Fitting a nanobody to zebrafish Band 4.1-like protein 4

The nanobody covers a patch of Band 4.1-like protein 4 (epb41l4a) where the edge of a beta strand runs beside a helix, with aromatic and basic side chains on both.

The target sequence: FYCEVLLLDESKLILTTQQQGIKKSTRGSVVLDYVFSHVNLAETEYFGVRYCDRSHQTFWLDPSKTLAEHKDLIATGPPYTLYFGVKFYAEDPGKLKEEITRYQFFLQVKQDVLQGRLPCAFNISAQLAALAIQSELGDYDPYKHTAGYVSEYRFVPDQKEDLEDSIEQIHKTLLGQVPAEAENNYLAIAKTLEMYGVDLHPVFGEKQAEYFLGLTPVGVVVYKNKTQVGKYFWPRITKVYFKETQFELRVLGRDCNETSFFFDAASKTACKNLWKCCVEHHTFFRMPE

The starting binder: ELQLVESGGGLVQAGGSLTVSCAASGRTFSSYAMGWSRQAPGKERELVAGITEGGSTYYADTVKGRFTISRDNAKNTLYLQMNSLKPEDTAMYYCAAGDEGTYTIHPSEYDYWGQGTQVTVSG

Predicted structure:
């Protein structure tokens, strides 16, 4: 057994039979514990490890299953590639107990912005990028940070010169912020963005109309043409069910009447994954504190 | 034809603990969603805890923090650990099973039921 776990700081953790005793009979929890120990996490409940199958679908490694029971992972290697990341986005990352947990959230959300998963308006992009530069470079210094220095770094998918000029101006205003403070301020802004912590799953409605179901810290959101058309909070969801390719979400209305919404996934595998992710979100965000 | 048999009920003092068990036979229950419901005299059956085939759990608000559902697929056995028991927990406790993919607060969504085991909590 040979796998690479890609971490949020772009480093790798190599896990093998020879070094860690990891075999296909090893449970996913053992792999997760190695990764969590390596990055020094105590607040592990927010995090997981992903893999991609040959069809480019992503799945979370199940801690209760053996690696051999992850059939779609095993089919991809050896070698295997795993991805460490945030599985459940805290609604307020500022309330996370440990700085190392907030740092990993910062790295994840920075990646989400860079990869376009967390869209930001121009002004918000400039503020976020300036905070990221403050964390990495420290205070603005005109002898180190010569004209155009922002262009050496990537923060957003389409980073143009006018944005880079704005980033520089904001960086100059952040003097004295230490890295942890800048990272917390980054998260305080990012948590307010519409797509923060949204796990999108493509589905089809009636007449094959295309939708996305977003699994979020507060509930399930339904999107049509990038527009929110429904929002259902976790406490009001009374049933999550799948059979074959059909996914059912049942929601309790304010009138105490329940309504079921039905969607089709592209495949049985995609449907089961949507269901599993949805159930796991519901369980996590319904837990007391 | 999944058959479910509960055991472990009995009399316990308030503040005490009790574990009830459910043995499945006829088929493995590794592919079923499982649950515990209870019914007190004169009241409707309510789902108190559920667990998916993959181990995700659900608890009614009235038992959250006090009860723990678990399953042992190797032994085809479902468990409910009940701590800090109160007199209002007195009920007949029923084991339930439903199709893979079931995750619900509604007892009516479960297909297979046991005969029940009585739990009585005295003041």
């Amino acid at each position: 057994f040979y796998c690479e776990v890609l971490l949020l700081d772009e480093s790798k953790l190599i896990l093998t039979t020879q070094q860690q005793g990891i075999k296909k009979s090893t449970r996913g929890s053992v792999v997760l514990d190695y990764v969590f120990s390596h990055v020094n996490l105590a607040e592990t409940e927010y995090f997981g490890v992903r893999y991609c199958d040959r069809s480019h679908q992503t799945f979370w490694l199940d801690p209760s299953k053996t690696l051999a029971e992850h059939k779609d992972l095993i089919a991809t290697g050896p070698p295997y590639t795993l991805y460490f990341g945030v599985k459940f986005y805290a609604e307020d990352p500022g309330k996370l107990k440990e700085e190392i947990t907030r740092y990993q959230f910062f790295l994840q959300v920075k990646q989400d912005v860079l990869q376009g998963r967390l869209p930001c308006a121009f002004n918000i992009s400039a503020q976020l990028a300036a905070l990221a530069i403050q964390s990495e470079l420290g205070d603005y210094d005109p002898y180190k940070h010569t004209a155009g220095y922002v262009s050496e770094y990537r923060f957003v998918p389409d980073q143009k010169e006018d944005l880079e000029d704005s980033i520089e101006q904001i960086h100059k205003t952040l003097l004295g912020q230490v890295p942890a403070e800048a990272e917390n301020n980054y998260l305080a802004i990012a948590k307010t963005l519409e797509m923060y912590g949204v796990d999108l799953h493509p589905v089809f409605g009636e007449k094959q109309a295309e939708y996305f179901l977003g699994l979020t810290p507060v509930g399930v959101v339904v999107y049509k043409n990038k527009t929110q058309v429904g929002k259902y909070f976790w406490p009001r969801i009374t049933k999550v069910y799948f059979k074959e390719t059909q996914f059912e979400l049942r929601v309790l209305g304010r009138d105490c009447n329940e309504t079921s919404f039905f969607f089709d996934a592209a495949s049985k595998t995609a449907c089961k994954n949507l269901w599993k992710c949805c159930v796991e979100h519901h369980t996590f965000f319904r837990m007391p504190e | 034809e999944l058959q479910l048999v509960e055991s472990g009920g009995g009399l316990v003092q308030a503040g005490g603990s009790l574990t009830v068990s459910c043995a499945a036979s006829g088929r493995t229950f590794s592919s079923y969603a499982m649950g515990w419901s209870r019914q007190a005299p004169g009241k409707e059956r309510e789902l108190v805890a559920g667990i998916t085939e993959g181990g995700s759990t659900y608890y009614a608000d009235t038992v959250k923090g006090r009860f723990t559902i678990s399953r042992d697929n190797a032994k085809n056995t479902l468990y409910l650990q009940m701590n800090s028991l109160k007199p209002e927990d007195t009920a007949m406790y029923y084991c339930a099973a439903g199709d893979e993919g079931t995750y619900t607060i509604h007892p009516s969504e479960y297909d297979y039921w046991g005969q029940g085991t009585q739990v009585t909590v005295s003041g």

Every structure and every effect on binding reported here comes from computation rather than experiment. Mutations are always in the binder, and each mutant is compared with the parent, the best design so far.

At the start, the binder's CDR3 loop pairs its backbone with target T238 and V240. Binder E100 and E109 form salt bridges on either side of this pairing.

What happens with T to W at position 102, Y to H at 103, T to Y at 104 and E to Y at 109? The mutant is predicted to bind far worse. In the parent, binder Y103 rests against target V240, V279 and H282, binder T104 hydrogen-bonds to the target's T238 backbone, and binder E109 pairs with target K239 and R250. Disturbing these together probably unseats CDR3, but the mutant cannot be placed reliably, and no single mutation can be blamed.

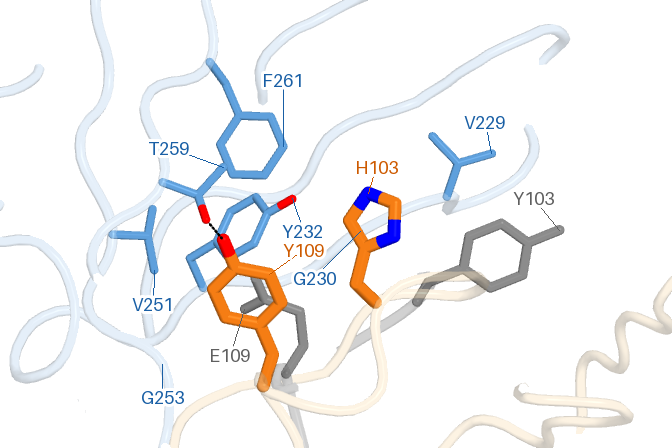
Y to H at 103 and E to Y at 109, with the parent overlaid on the mutant's pose, old side chains gray, new ones orange, and target residues including Y232 and F261 blue. Dashes in these pictures mark polar contacts in a single prediction; the text counts only contacts that most of the models share.

How does CDR2 take E to S at position 53 with S to R at 56? This pair is also predicted to bind far worse. The old residues only graze the target helix, position 53 at W275 and position 56 at V279, E280 and T283. Arginine may be unwelcome near such a basic helix, though with no dependable pose this is a guess.

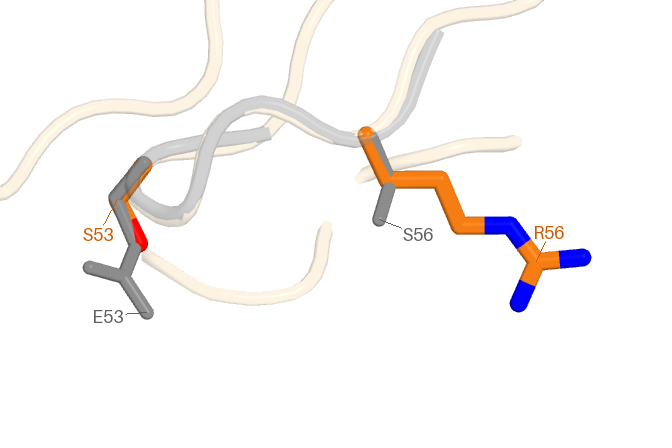
S to R at 56 and E to S at 53, with the parent overlaid on the mutant's pose.

Suppose E to S at position 53 comes with R to F at 27, S to D at 31, S to Y at 56 and S to E at 108? Predicted binding is far better, and this becomes the parent. Binder Y56 lies against target V279 and E280 and hydrogen-bonds to the latter, covering surface that serine hardly reaches. The other new residues make no lasting contact. Elsewhere, binder Y58 meets target H282, binder D99 meets target Y241, and binder G101 pairs backbones with target F242. A closer overall fit is plausible, but the credit belongs to the group.

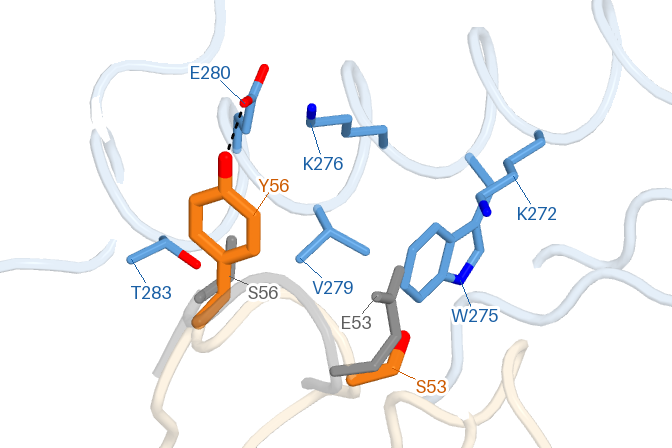
S to Y at 56 and E to S at 53, with target W275, V279, E280 and T283.

What about G to S at position 54 with E to D at 108? The mutant is predicted to bind about the same, so the parent stays. Serine merely brushes target K276, and neither acid at 108 engages the target.

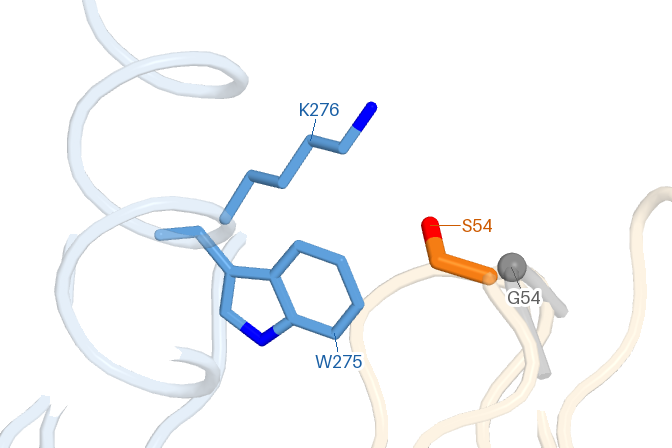
G to S at 54, with target W275 and K276.

And G to S at position 54 with I to V at 105? Predicted binding is again level, and neither mutation is kept. Serine makes no steady contact, although binder Y56 now reaches target K276. Valine preserves isoleucine's packing and backbone hydrogen bond with target T238, suggesting that the extra carbon matters little.

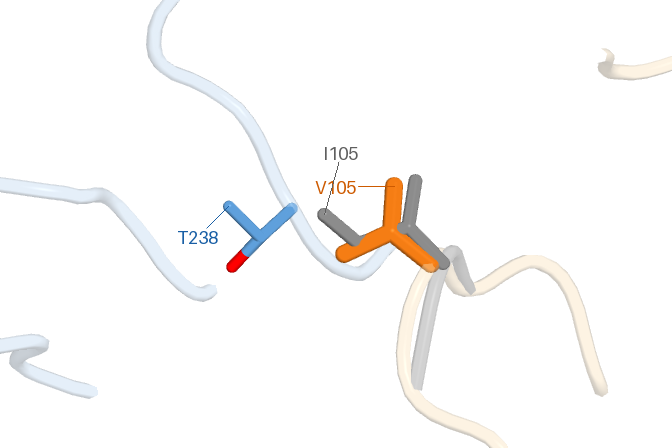
I to V at 105, with target T238.

What follows from E to N at position 100, G to Y at 101, T to W at 102 and H to Y at 106? The prediction is far worse binding, with no trustworthy pose. Asparagine lacks the charge that pairs binder E100 with target K272, and the histidine that hydrogen-bonds to target E258 is gone. Binder G101 bonds through its backbone to target F242 and W275, so a ring there may have no room. Any of these could contribute.

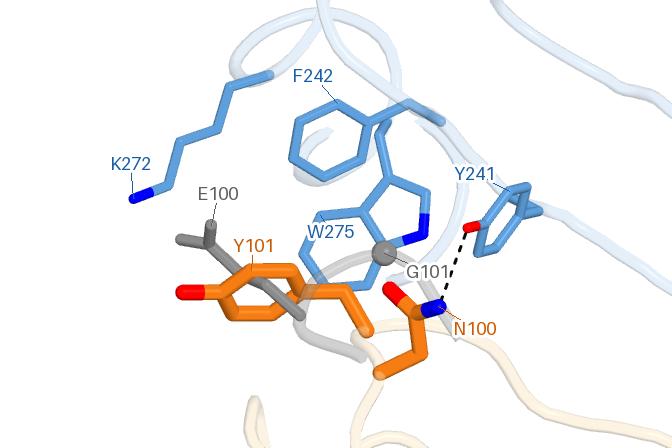
G to Y at 101 and E to N at 100, with target Y241, F242, K272 and W275.

How does the binder fare with D to E at position 99, Y to L at 103, H to S at 106 and E to W at 109? It is predicted to bind far worse, and its placement is uncertain. In the parent, binder D99 hydrogen-bonds to target Y241, a fit that a longer acid might upset. Leucine cannot supply tyrosine's side-chain hydrogen bonds to target H282 and T283, serine may fall short of target E258, and tryptophan cannot form salt bridges. The combined polar losses are a likely cause.

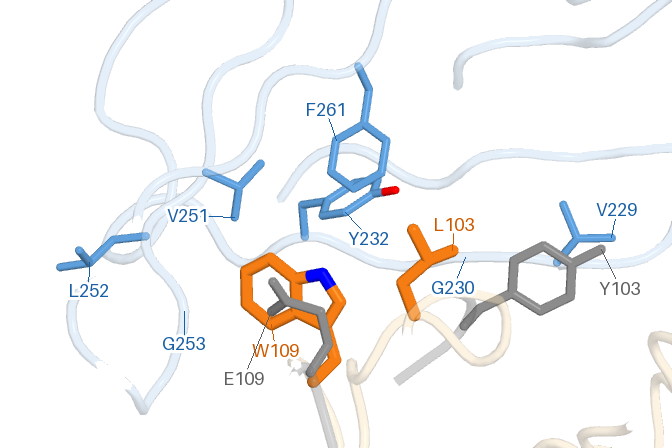
Y to L at 103 and E to W at 109, with the parent overlaid on the mutant's pose near target Y232, V251 and F261.

What results from G to T at position 50, G to E at 54, Y to A at 56, Y to W at 58 and I to L at 105? The mutant is predicted to bind slightly better and takes over as parent. Where glycine makes no contact, binder E54 forms salt bridges with target K65, K272 and K276 and leans on W275, though it also nears the target's acidic D62. Binder A56 and W58 give up the tyrosines' packing, T50 stays clear, and L105 keeps the hold on target T238. The new charge pairs may narrowly outweigh the losses.

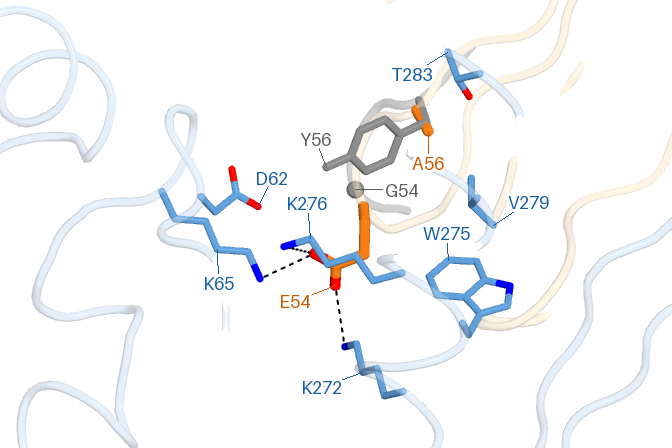
G to E at 54 and Y to A at 56, with target D62, K65, K272, K276 and V279.

Where does T to I at position 52 with L to I at 105 lead? Binding is predicted to be slightly worse. Binder I52 adds target V279 to threonine's contact with W275, and position 105 holds target T238 as before. Binder E54 loses its packing against target K272, but other contacts appear, so the small decline has no clear explanation.

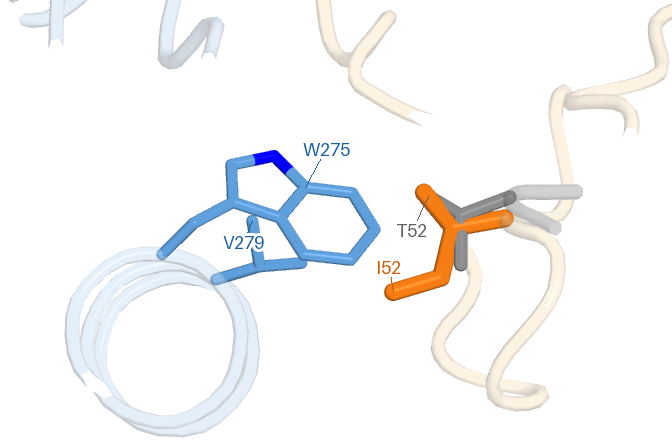
T to I at 52, with target W275 and V279.

What does W to Y at position 58 do alone? It leaves predicted binding about unchanged, and tryptophan stays. Tyrosine settles against target H282 and R286, whereas tryptophan only skims R286. More contacts evidently need not mean a better design.

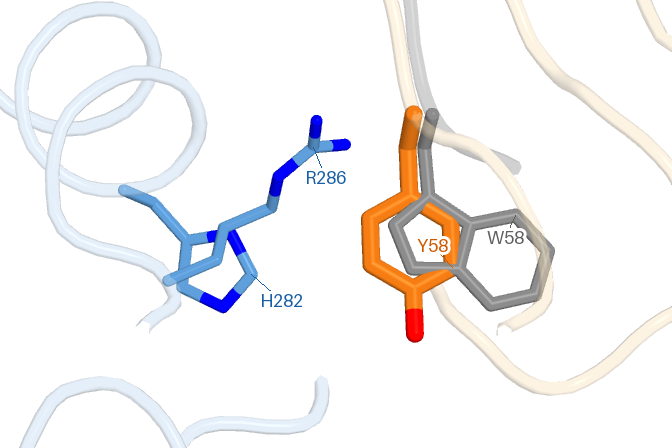
W to Y at 58, with target H282 and R286.

What of K to S at position 64, in the framework? This mutant is predicted to bind better and is carried forward. Lysine puts a positive charge near target R286, while serine makes no contact, so relief of repulsion is the likely reason. The interface also shifts: binder W58 now sits against target T238 and H282, binder Y103 gains a hydrogen bond to target T283, and binder L105 loses its grip on target T238.

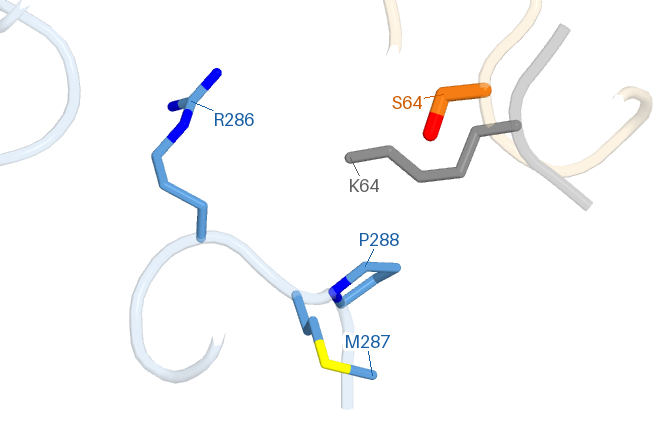
K to S at 64, with target R286, M287 and P288.

How do W to Y at position 58, L to I at 105 and H to R at 106 combine? The result is predicted to bind worse. Tyrosine loses contact with target T238 as isoleucine regains it. Arginine makes a salt bridge with target E258, histidine's partner, but brings positive charge close to target R250, and binder E109 loses its salt bridge to target K239. A disturbed charge network may be responsible.

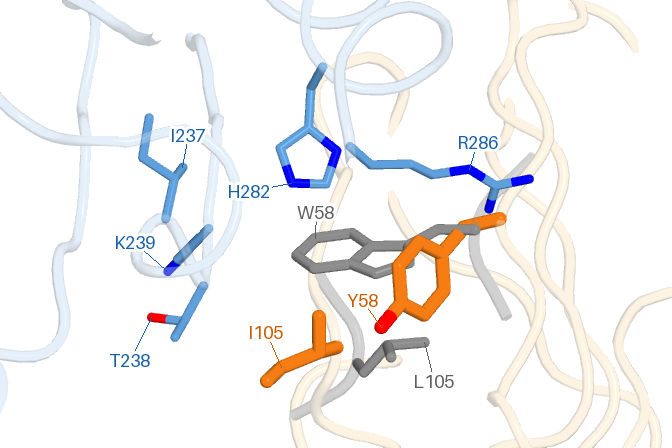
W to Y at 58 and L to I at 105, with target T238, K239, H282 and R286.

What comes of Y to H at position 103 with T to Q at 104? Far worse binding is predicted. Histidine keeps the backbone pairing with target V240 and a hydrogen bond to target H282, but loses the packing against H282 and the bond to T283. Glutamine still touches target K239 but lacks threonine's bond to the T238 backbone, and binder W58 loses its packing too. The original pair seems closely fitted to the junction of strand and helix, though their shares cannot be separated.

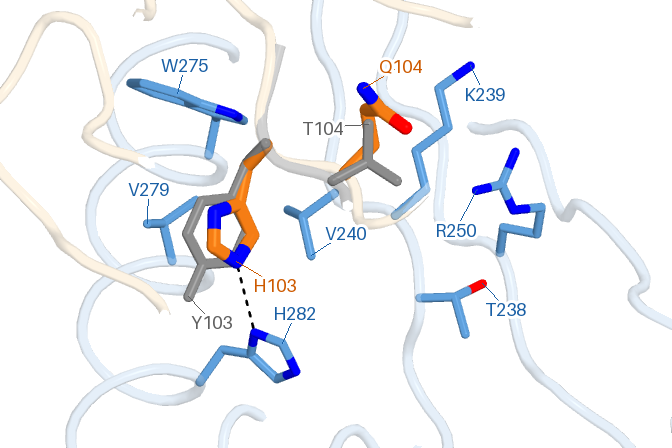
Y to H at 103 and T to Q at 104, with target T238, K239, V240, V279 and H282.

What if T to L at position 50 accompanies W to Y at 58 and L to I at 105? The mutant is predicted to bind slightly worse. Position 50 still makes no steady contact, and target T238 again passes from binder position 58 to 105. Binder Y103 loses its hydrogen bond to target T283, which may account for the dip.

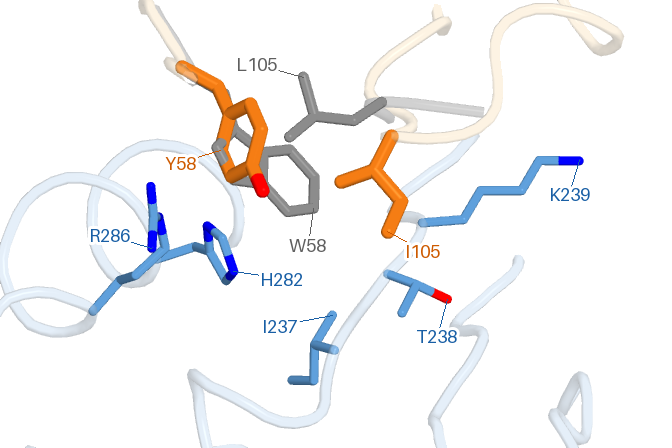
W to Y at 58 and L to I at 105, with target I237, T238, H282 and R286.

The best design overall is the mutant that introduces K to S at position 64, and it is predicted to bind far better than the start. It also carries F27, D31, T50, S53, E54, A56, W58, L105 and E108.

Its sequence: ELQLVESGGGLVQAGGSLTVSCAASGFTFSDYAMGWSRQAPGKERELVATITSEGATWYADTVSGRFTISRDNAKNTLYLQMNSLKPEDTAMYYCAAGDEGTYTLHPEEYDYWGQGTQVTVSG

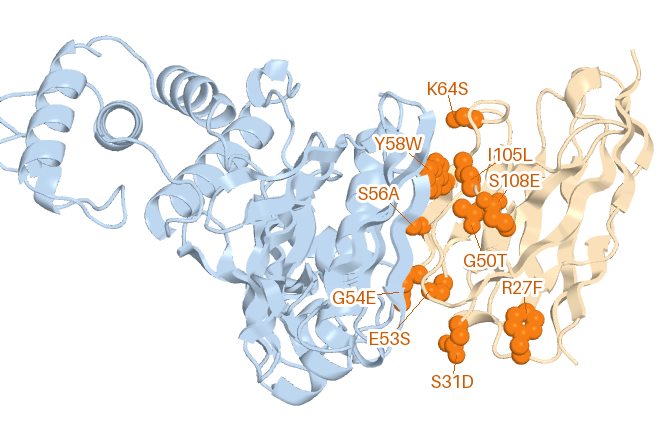
The whole final complex, with the target pale blue, the binder pale orange and side chains that differ from the start as orange spheres.

The predictions favor a CDR3 that pairs its backbone with target V240 and F242. Its preferred residues are glycine at 101, tyrosine at 103 to span strand and helix, threonine at 104, and histidine at 106 facing target E258. Around this core, they favor acids at binder positions 54, 61, 100 and 109 to meet the target's lysines and arginines, and a small neutral residue at 64. Either tyrosine or tryptophan can serve at 58, and several aliphatic residues can serve at 105. They disfavor positive charge near target R286 and perhaps R250, and combined mutations that crowd CDR3 with large rings or strip away its hydrogen bonds and salt bridges.